# A nanobody against a trypanosomatid NTF2-related export protein

A helical glutamine, whose amide can both donate and accept hydrogen bonds, lies among hydrophobic and charged residues at this site on the NTF2-related export protein of Trypanosomatidae. All structures and binding effects described here are computed rather than measured, and may be mistaken.

Target, possibly a single domain of the protein: MSEYADCTEVAKKALEFRQQFYQLLDNPERRGDIVALYAPNTPLLCEWNGHALPDTASIAAYLGGLPRTNHKVDCVDAQPLPGNERADSFLMTVHGVVTYDDEHKREFFQRFVIRKVEERYYIMNDYYRWLSEKE

Starting nanobody: QVQLAESGGGLVQPGGSLRLSCSASGGSFDFSYMGWYRQAPGKQRELVASILEGLNPITNYADSVKGRFTISRDNVEKRVYLEMNNLKPEDTAVYYCNAERGSDNYWGQGTQVTVSS

This is the structural model for those sequences.
Amino acid sequence: MSEYADCTEVAKKALEFRQQFYQLLDNPERRGDIVALYAPNTPLLCEWNGHALPDTASIAAYLGGLPRTNHKVDCVDAQPLPGNERADSFLMTVHGVVTYDDEHKREFFQRFVIRKVEERYYIMNDYYRWLSEKE
Amino acid sequence: QVQLAESGGGLVQPGGSLRLSCSASGGSFDFSYMGWYRQAPGKQRELVASILEGLNPITNYADSVKGRFTISRDNVEKRVYLEMNNLKPEDTAVYYCNAERGSDNYWGQGTQVTVSS
């Protein structure tokens, strides 16, 4: 019973996080605020399309250089990490289509590891890539 | 029509405190960013503080107010607040409530804050 409640709560948190994350990413004027979602003052295990992004400064630089994006999320899956009955840490994956300002569309995959620290949820790991099948 | 109304401004001595409140009416309270801007005579309007709600609330502050001002938002009461502590004469300005929804921006009429001995 508690494991089912944890999964439901994690799913709700993942949907809220997905909405906030792509809302910021897809708005160039507000995109800079996305850095606040990444764990500060610690090395990050983040990679976007082969680019290693080991800290919040590198994330800010990389994402700030992206053109305008529009992410259409098709699927979100989330699971609590072992030993976490209150959904304080979870793994989530996102699949969908990203459209760039010049109307290029790519299927994308993104994986997050998110951990709650002192009432805030932070990205500890972020893996983003285009899927090679897109034509 | 969405309307924003500010309250809580006034005259206060240096080192004092004020709490500004902004109420939203005439529509749904589904704004993304809400915040406070200020404009002193002869100067451009500048951001004081903003807040985006979500799983991880995101706040931004002007460097000049960091550590002294705190923004908060109450979606039940449909209000945004600015707690201002350790006020300085340079904080004297008209303070405006702002809310964003999509590409639309809404502004209040402003409330005067004066910090003077």
């Amino acid at each position: 019973m508690s494991e089912y409640a944890d999964c439901t709560e994690v799913a709700k948190k993942a949907l809220e996080f997905r909405q906030q994350f792509y809302q910021l990413l897809d708005n160039p004027e507000r995109r800079g605020d996305i850095v606040a979602l990444y764990a500060p003052n610690t090395p990050l295990l983040c990679e976007w399309n082969g680019h290693a992004l080991p800290d919040t400064a590198s994330i800010a630089a990389y994402l700030g250089g992206l053109p305008r994006t529009n992410h259409k999320v098709d699927c979100v899956d989330a699971q609590p990490l072992p030993g976490n009955e209150r959904a304080d840490s979870f793994l989530m994956t996102v699949h969908g289509v990203v459209t760039y300002d010049d109307e290029h569309k790519r299927e994308f995959f993104q994986r997050f590891v998110i951990r709650k620290v002192e009432e805030r949820y932070y990205i500890m790991n972020d893996y983003y890539r285009w899927l090679s099948e897109k034509e | 029509q969405v309307q924003l109304a500010e309250s809580g401004g006034g005259l206060v001595q240096p080192g004092g405190s004020l709490r500004l409140s902004c109420s939203a009416s005439g529509g749904s309270f589904d704004f993304s960013y809400m915040g406070w801007y200020r404009q002193a005579p002869g100067k451009q309007r500048e951001l004081v503080a903003s807040i985006l709600e979500g799983l991880n609330p995101i706040t931004n502050y002007a460097d000049s107010v960091k550590g002294r001002f705190t923004i908060s938002r109450d979606n039940v009461e449909k209000r945004v607040y600015l707690e201002m502590n350790n006020l300085k004469p340079e904080d004297t300005a008209v303070y405006y409530c702002n809310a964003e929804r999509g590409s639309d921006n809404y502004w209040g009429q402003g409330t005067q804050v004066t910090v003077s001995s």

Numbering is sequential along each chain and follows no antibody scheme. The glutamine is target Gln20. The binder approaches mainly through CDR2, with help from Tyr33 in CDR1, Asn60 in the framework and Glu100 in CDR3. Each mutant is made from the current lead, initially the starting nanobody, and compared with it.

## Threonine in place of Leu55

This CDR2 replacement is predicted to compromise affinity severely. Leucine rests against target Lys13, Phe17 and Tyr121, whereas the mutant cannot be placed reliably. Threonine is probably too short and polar to cover these rings and the lysine's hydrocarbon stem.

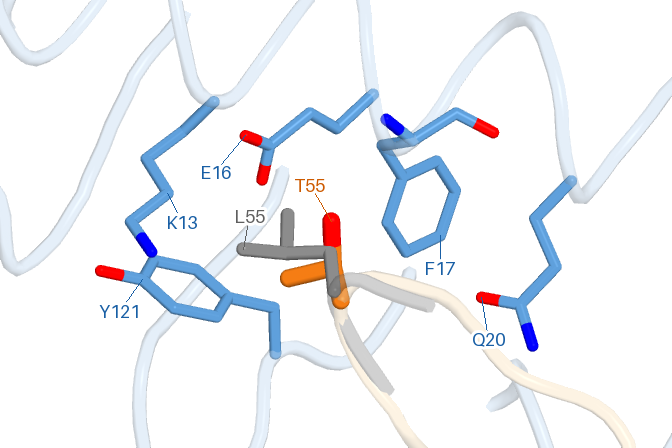
Threonine (orange) in place of Leu55 (gray), with target residues in blue, including Lys13, Phe17 and Tyr121. Only one of the repeated predictions is pictured each time, with dashes for its possible hydrogen bonds; the discussion ignores those that don't recur across predictions.

## Arginine in place of Pro57

Following this CDR2 replacement, the binder is expected to bind about as tightly as the current lead. Both residues hydrogen-bond to target Arg120 through their backbone, which may explain the tolerance. Binder Ile58 loses its packing against target Asp33, and proline stays.

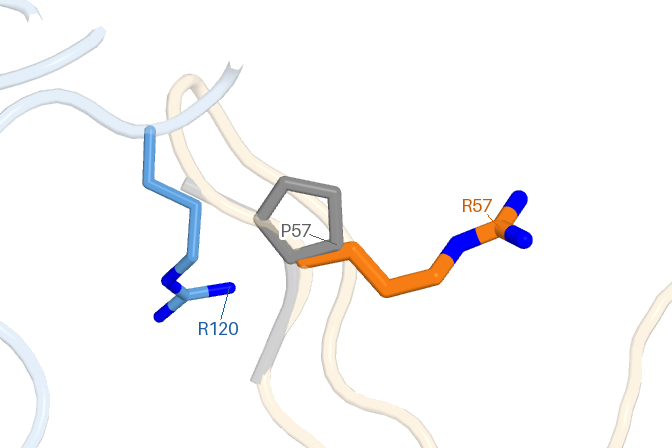
Arginine in place of Pro57, with target Arg120.

## Histidine in place of Ile58

This mutant looks like a large step backward in predicted affinity. Isoleucine, in CDR2, lies against Asp33 and Ala36 on a target helix. Histidine yields no dependable complex, perhaps because a flat, polar ring fits poorly there.

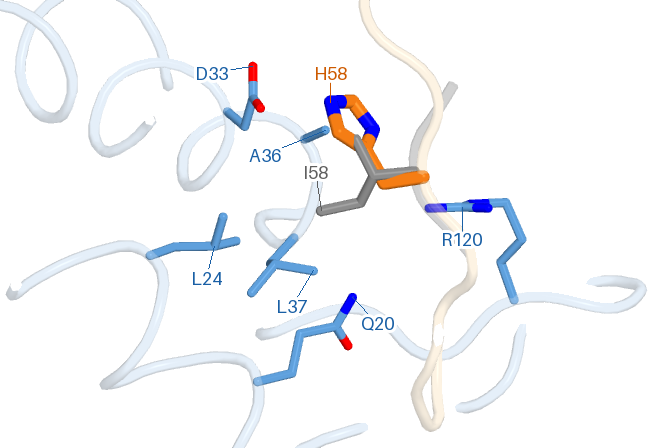
Histidine in place of Ile58, with target Asp33, Ala36 and Leu37.

## Lysine in place of Tyr33

If lysine is introduced here, the current lead is predicted to remain the better binder. The tyrosine packs against target Leu24 and Arg30 and hydrogen-bonds to target Asp33. The mutant's placement is uncertain, but lysine lacks the broad ring and could bring positive charge close to Arg30.

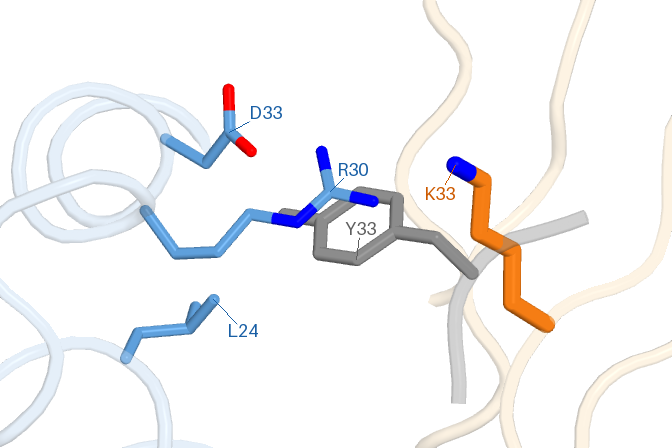
Lysine in place of Tyr33, with target Leu24, Arg30 and Asp33.

## Valine in place of Glu100

Once valine occupies this CDR3 position, the modelled binder holds the target far more loosely. Glutamate forms a salt bridge with Arg30 in a target loop. Valine cannot pair with that charge, a likely reason why no convincing complex emerges.

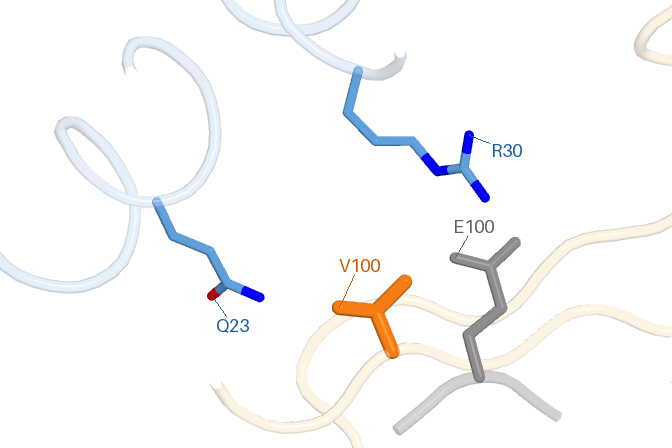
Valine in place of Glu100, with target Gln23 and Arg30.

## Glycine in place of Pro57 and valine in place of Ile58

These replacements sharply reduce predicted affinity. The original residues bond to target Arg120 and cover target Asp33 and Ala36, respectively, while the mutant has no reliable orientation. Glycine may loosen the loop and valine may fall short of the helix, but their effects cannot be separated.

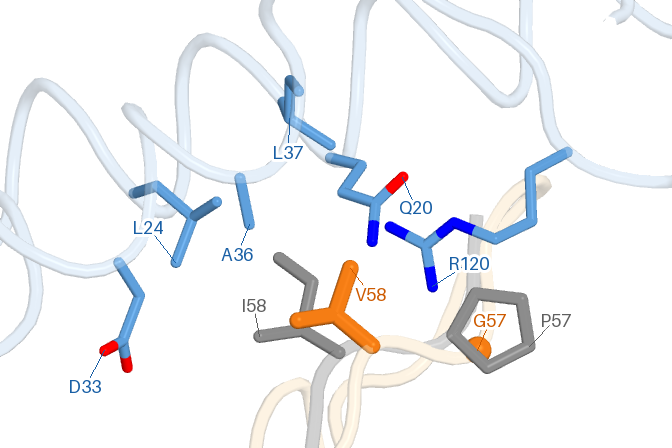
Glycine in place of Pro57 and valine in place of Ile58, with target Asp33, Ala36 and Arg120.

## Asparagine in place of Leu52

With this CDR2 replacement, the binder is expected to bind more tightly. Leucine's packing against target Leu24 gives way to a hydrogen bond with target Gln20, a natural partner for another amide. Binder Leu55 also gains contact with target Glu16 and a backbone hydrogen bond to Gln20, suggesting a better-seated loop. This mutant becomes the current lead.

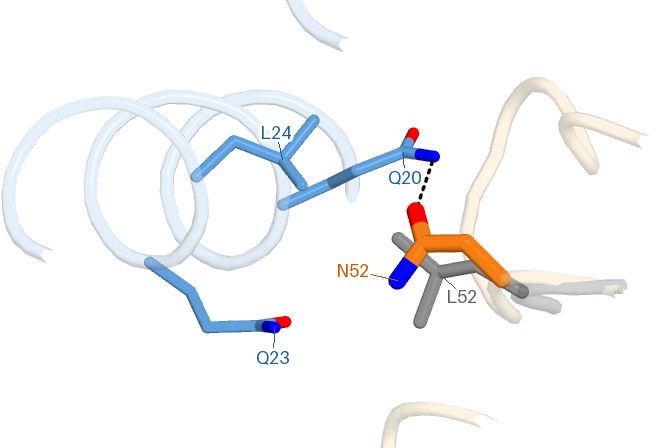
Asparagine in place of Leu52, with target Gln20 and Leu24.

## Tryptophan in place of Asn56 and leucine in place of Pro57

This mutant appears to be a major setback for predicted binding. Asn56, in CDR2, nestles against target Leu37, Arg120 and Tyr121, bonding through its backbone to target Gln20 and through its side chain to the Tyr121 backbone. Pro57 bonds to Arg120. No trustworthy complex forms with the replacements; tryptophan may crowd the site, although leucine could share responsibility.

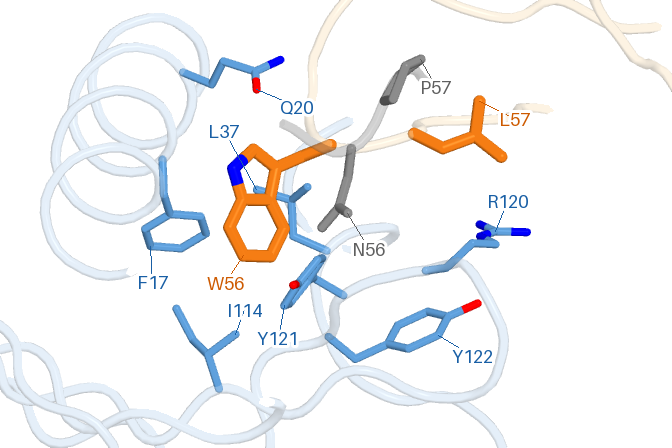
Tryptophan in place of Asn56 and leucine in place of Pro57, with target Gln20, Leu37, Arg120 and Tyr121.

## Threonine in place of Asn56

If threonine is installed, the current lead is predicted to be outperformed. Threonine preserves the hydrogen bonds to target Gln20 and the Tyr121 backbone and still touches Leu37 and Arg120, while giving up packing against Tyr121. These contacts do not explain the gain, though a compact, branched side chain may steady the loop. The replacement is carried forward.

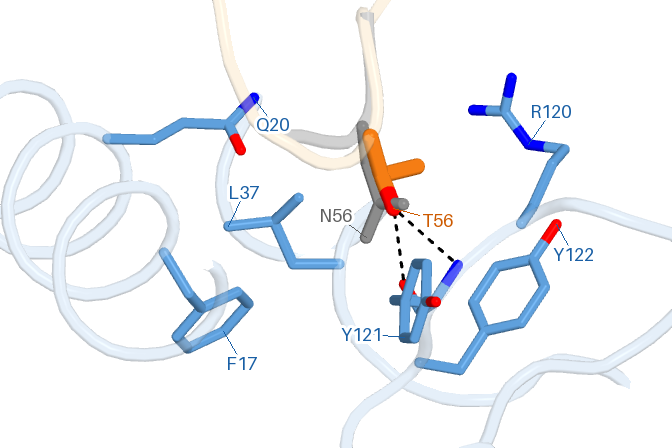
Threonine in place of Asn56, with target Gln20, Leu37, Arg120 and Tyr121.

## Leucine in place of Asn52

Once leucine is restored, the modelled binder binds more loosely. It recovers contact with target Leu24 but forfeits the hydrogen bond to Gln20, and binder Leu55 no longer touches target Glu16. The polar contact again seems the more valuable, and asparagine stays.

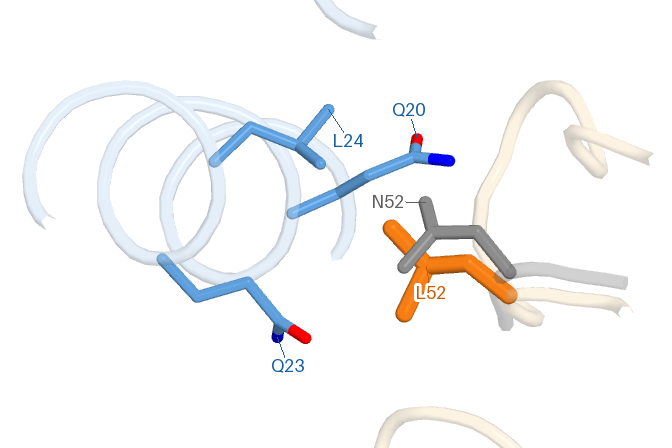
Leucine in place of Asn52, with target Gln20 and Leu24.

## Methionine in place of Tyr33 and serine in place of Thr56

This pair lowers predicted affinity. Methionine keeps tyrosine's contact with target Arg30 but neither the Leu24 packing nor the Asp33 hydrogen bond. Serine retains threonine's hydrogen bonds and adds a backbone bond to target Arg120, yet stops packing against Leu37 and Arg120. Either replacement could account for the decline.

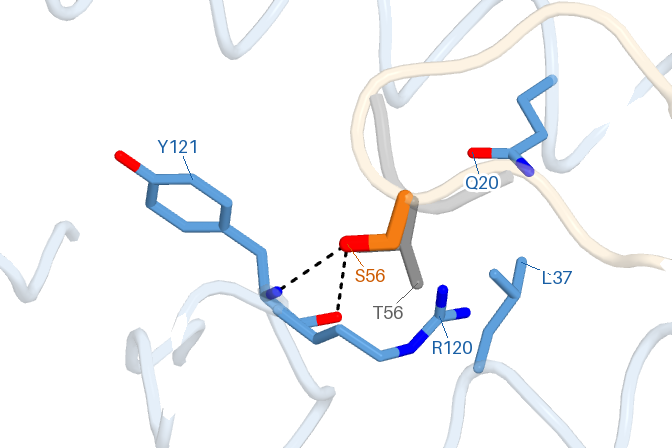
Serine in place of Thr56, with target Gln20, Leu37, Arg120 and Tyr121.

## Arginine in place of Ser50 and leucine in place of Glu53

Following these CDR2 replacements, the binder is expected to bind more tightly. Ser50 has no consistent target contact, and arginine sits near target Arg30, a normally unfavorable meeting of like charges. Glu53 only grazes target Gln20, and leucine makes no lasting contact. The contacts leave the gain unexplained, and neither replacement can be credited alone. Both enter the current lead.

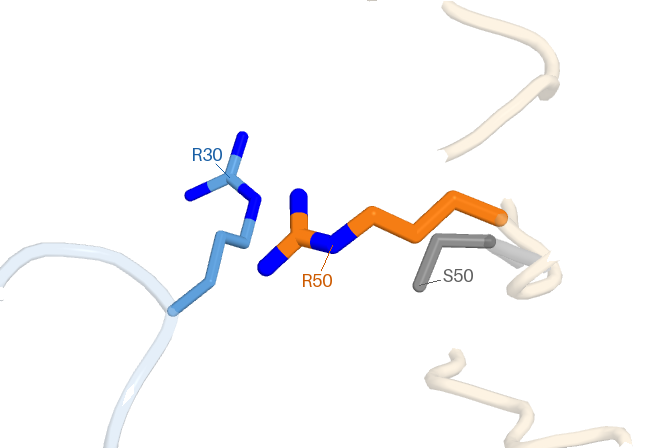
Arginine in place of Ser50, with target Arg30.

## Leucine in place of Asn52 and serine in place of Thr56

This mutant looks substantially weaker in the predictions. Leucine touches target Gln20 and Leu24 but lacks asparagine's hydrogen bond to Gln20. Serine keeps threonine's hydrogen bonds and adds one to target Arg120, while losing contact with Leu37. The earlier result with leucine alone suggests that it contributes; serine's share is unknown.

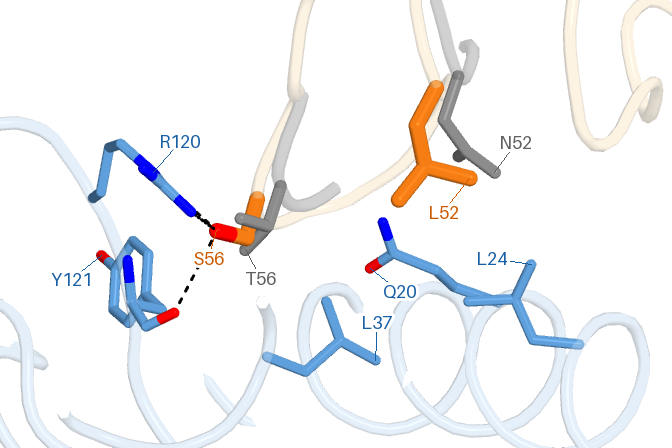
Leucine in place of Asn52 and serine in place of Thr56, with target Gln20, Leu24, Leu37 and Arg120.

## Alanine in place of Gly54 and glycine in place of Pro57

If both replacements are made, the current lead is predicted to be much the better binder. Gly54 brushes target Gln20 and Pro57 bonds to target Arg120, whereas the mutant finds no well-defined position. Moving glycine's flexibility along CDR2 may distort the turn, but neither replacement is tested alone.

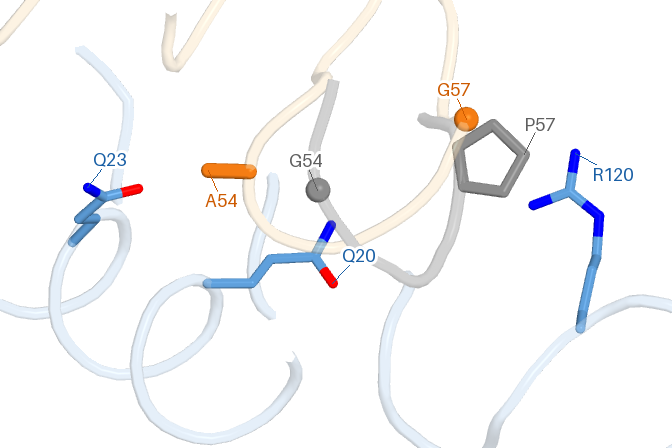
Alanine in place of Gly54 and glycine in place of Pro57, overlaid on the earlier design's pose, with target Gln20 and Arg120.

## Phenylalanine in place of Thr56

Once phenylalanine is introduced, the modelled binder holds the target far more weakly. The ring adds packing against target Phe17 and Tyr121, and the Leu37 contact and backbone bond to Gln20 persist. However, the hydrogen bond to the Tyr121 backbone disappears, and binder Leu55 loses contact with Tyr121. These losses apparently outweigh the new packing, including that of binder Arg50 against target Arg30.

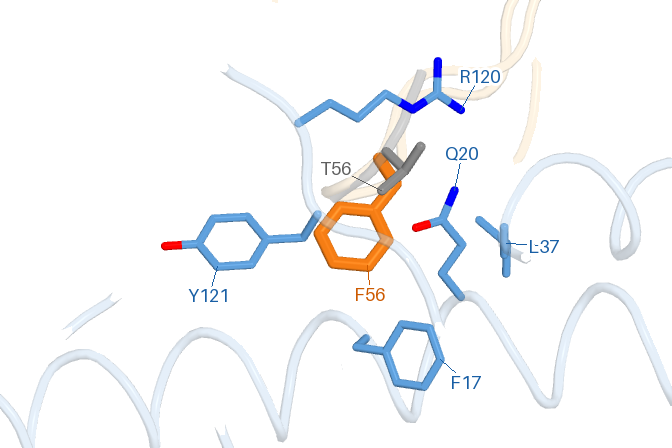
Phenylalanine in place of Thr56, with target Phe17, Gln20, Leu37 and Tyr121.

## Threonine in place of Ile58

This replacement is predicted to erode affinity severely. In the current lead, isoleucine covers target Asp33, Ala36 and Leu37; with threonine, the binding mode is unresolved. Threonine is similarly branched but smaller and polar, so, as with histidine, the loss of aliphatic surface is a plausible cause.

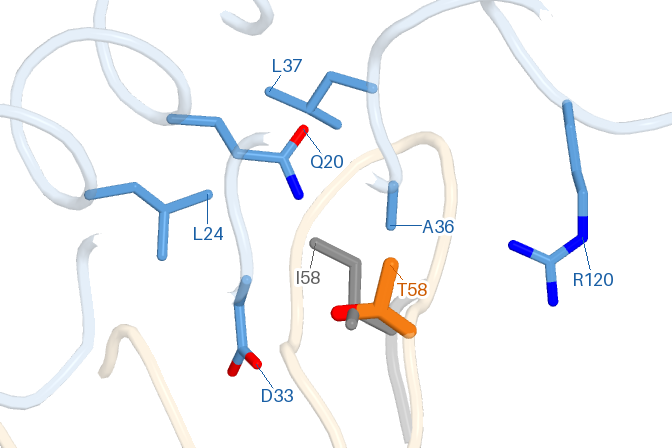
Threonine in place of Ile58, overlaid on the earlier design's pose, with target Asp33, Ala36 and Leu37.

## The resulting design and what the target favors

The best design carries arginine in place of Ser50, asparagine in place of Leu52, leucine in place of Glu53 and threonine in place of Asn56. It is predicted to bind far better than the starting nanobody, with a confidently modelled interface.

Its sequence: QVQLAESGGGLVQPGGSLRLSCSASGGSFDFSYMGWYRQAPGKQRELVARINLGLTPITNYADSVKGRFTISRDNVEKRVYLEMNNLKPEDTAVYYCNAERGSDNYWGQGTQVTVSS

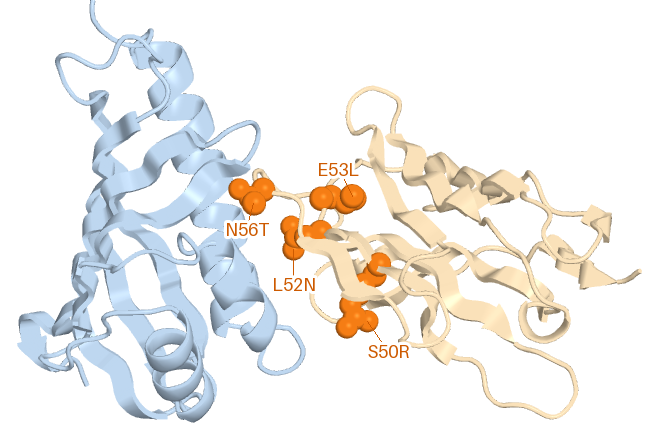
The whole final complex, with the target pale blue, the binder pale orange and side chains that differ from the start as orange spheres.

The predictions favor a CDR2 that hydrogen-bonds to target Gln20 through an amide at binder position 52 and the backbone at 55 and 56. Position 56 suits a small polar side chain, preferably threonine, that bonds to the target Tyr121 backbone while touching Leu37. Aliphatic residues are favored on either side: binder Leu55 against target Lys13, Glu16, Phe17 and Tyr121, and binder Ile58 against target Asp33, Ala36 and Leu37. Position 57 reaches target Arg120 through its backbone and accepts proline or arginine.

Around target Arg30, the models favor glutamate at binder position 100 for the salt bridge and tyrosine at 33, which also covers target Leu24. That tyrosine and binder Asn60, which is never varied, both hydrogen-bond to target Asp33. Binder Arg50 and Leu53 are supported only as a pair.

The predictions argue against leucine at binder position 52, the polar replacements tried at 55 and 58, aromatic bulk at 56, lysine at 33 and loss of the charge at 100. Glycine at 57 is also suspect, although it appears only alongside other replacements.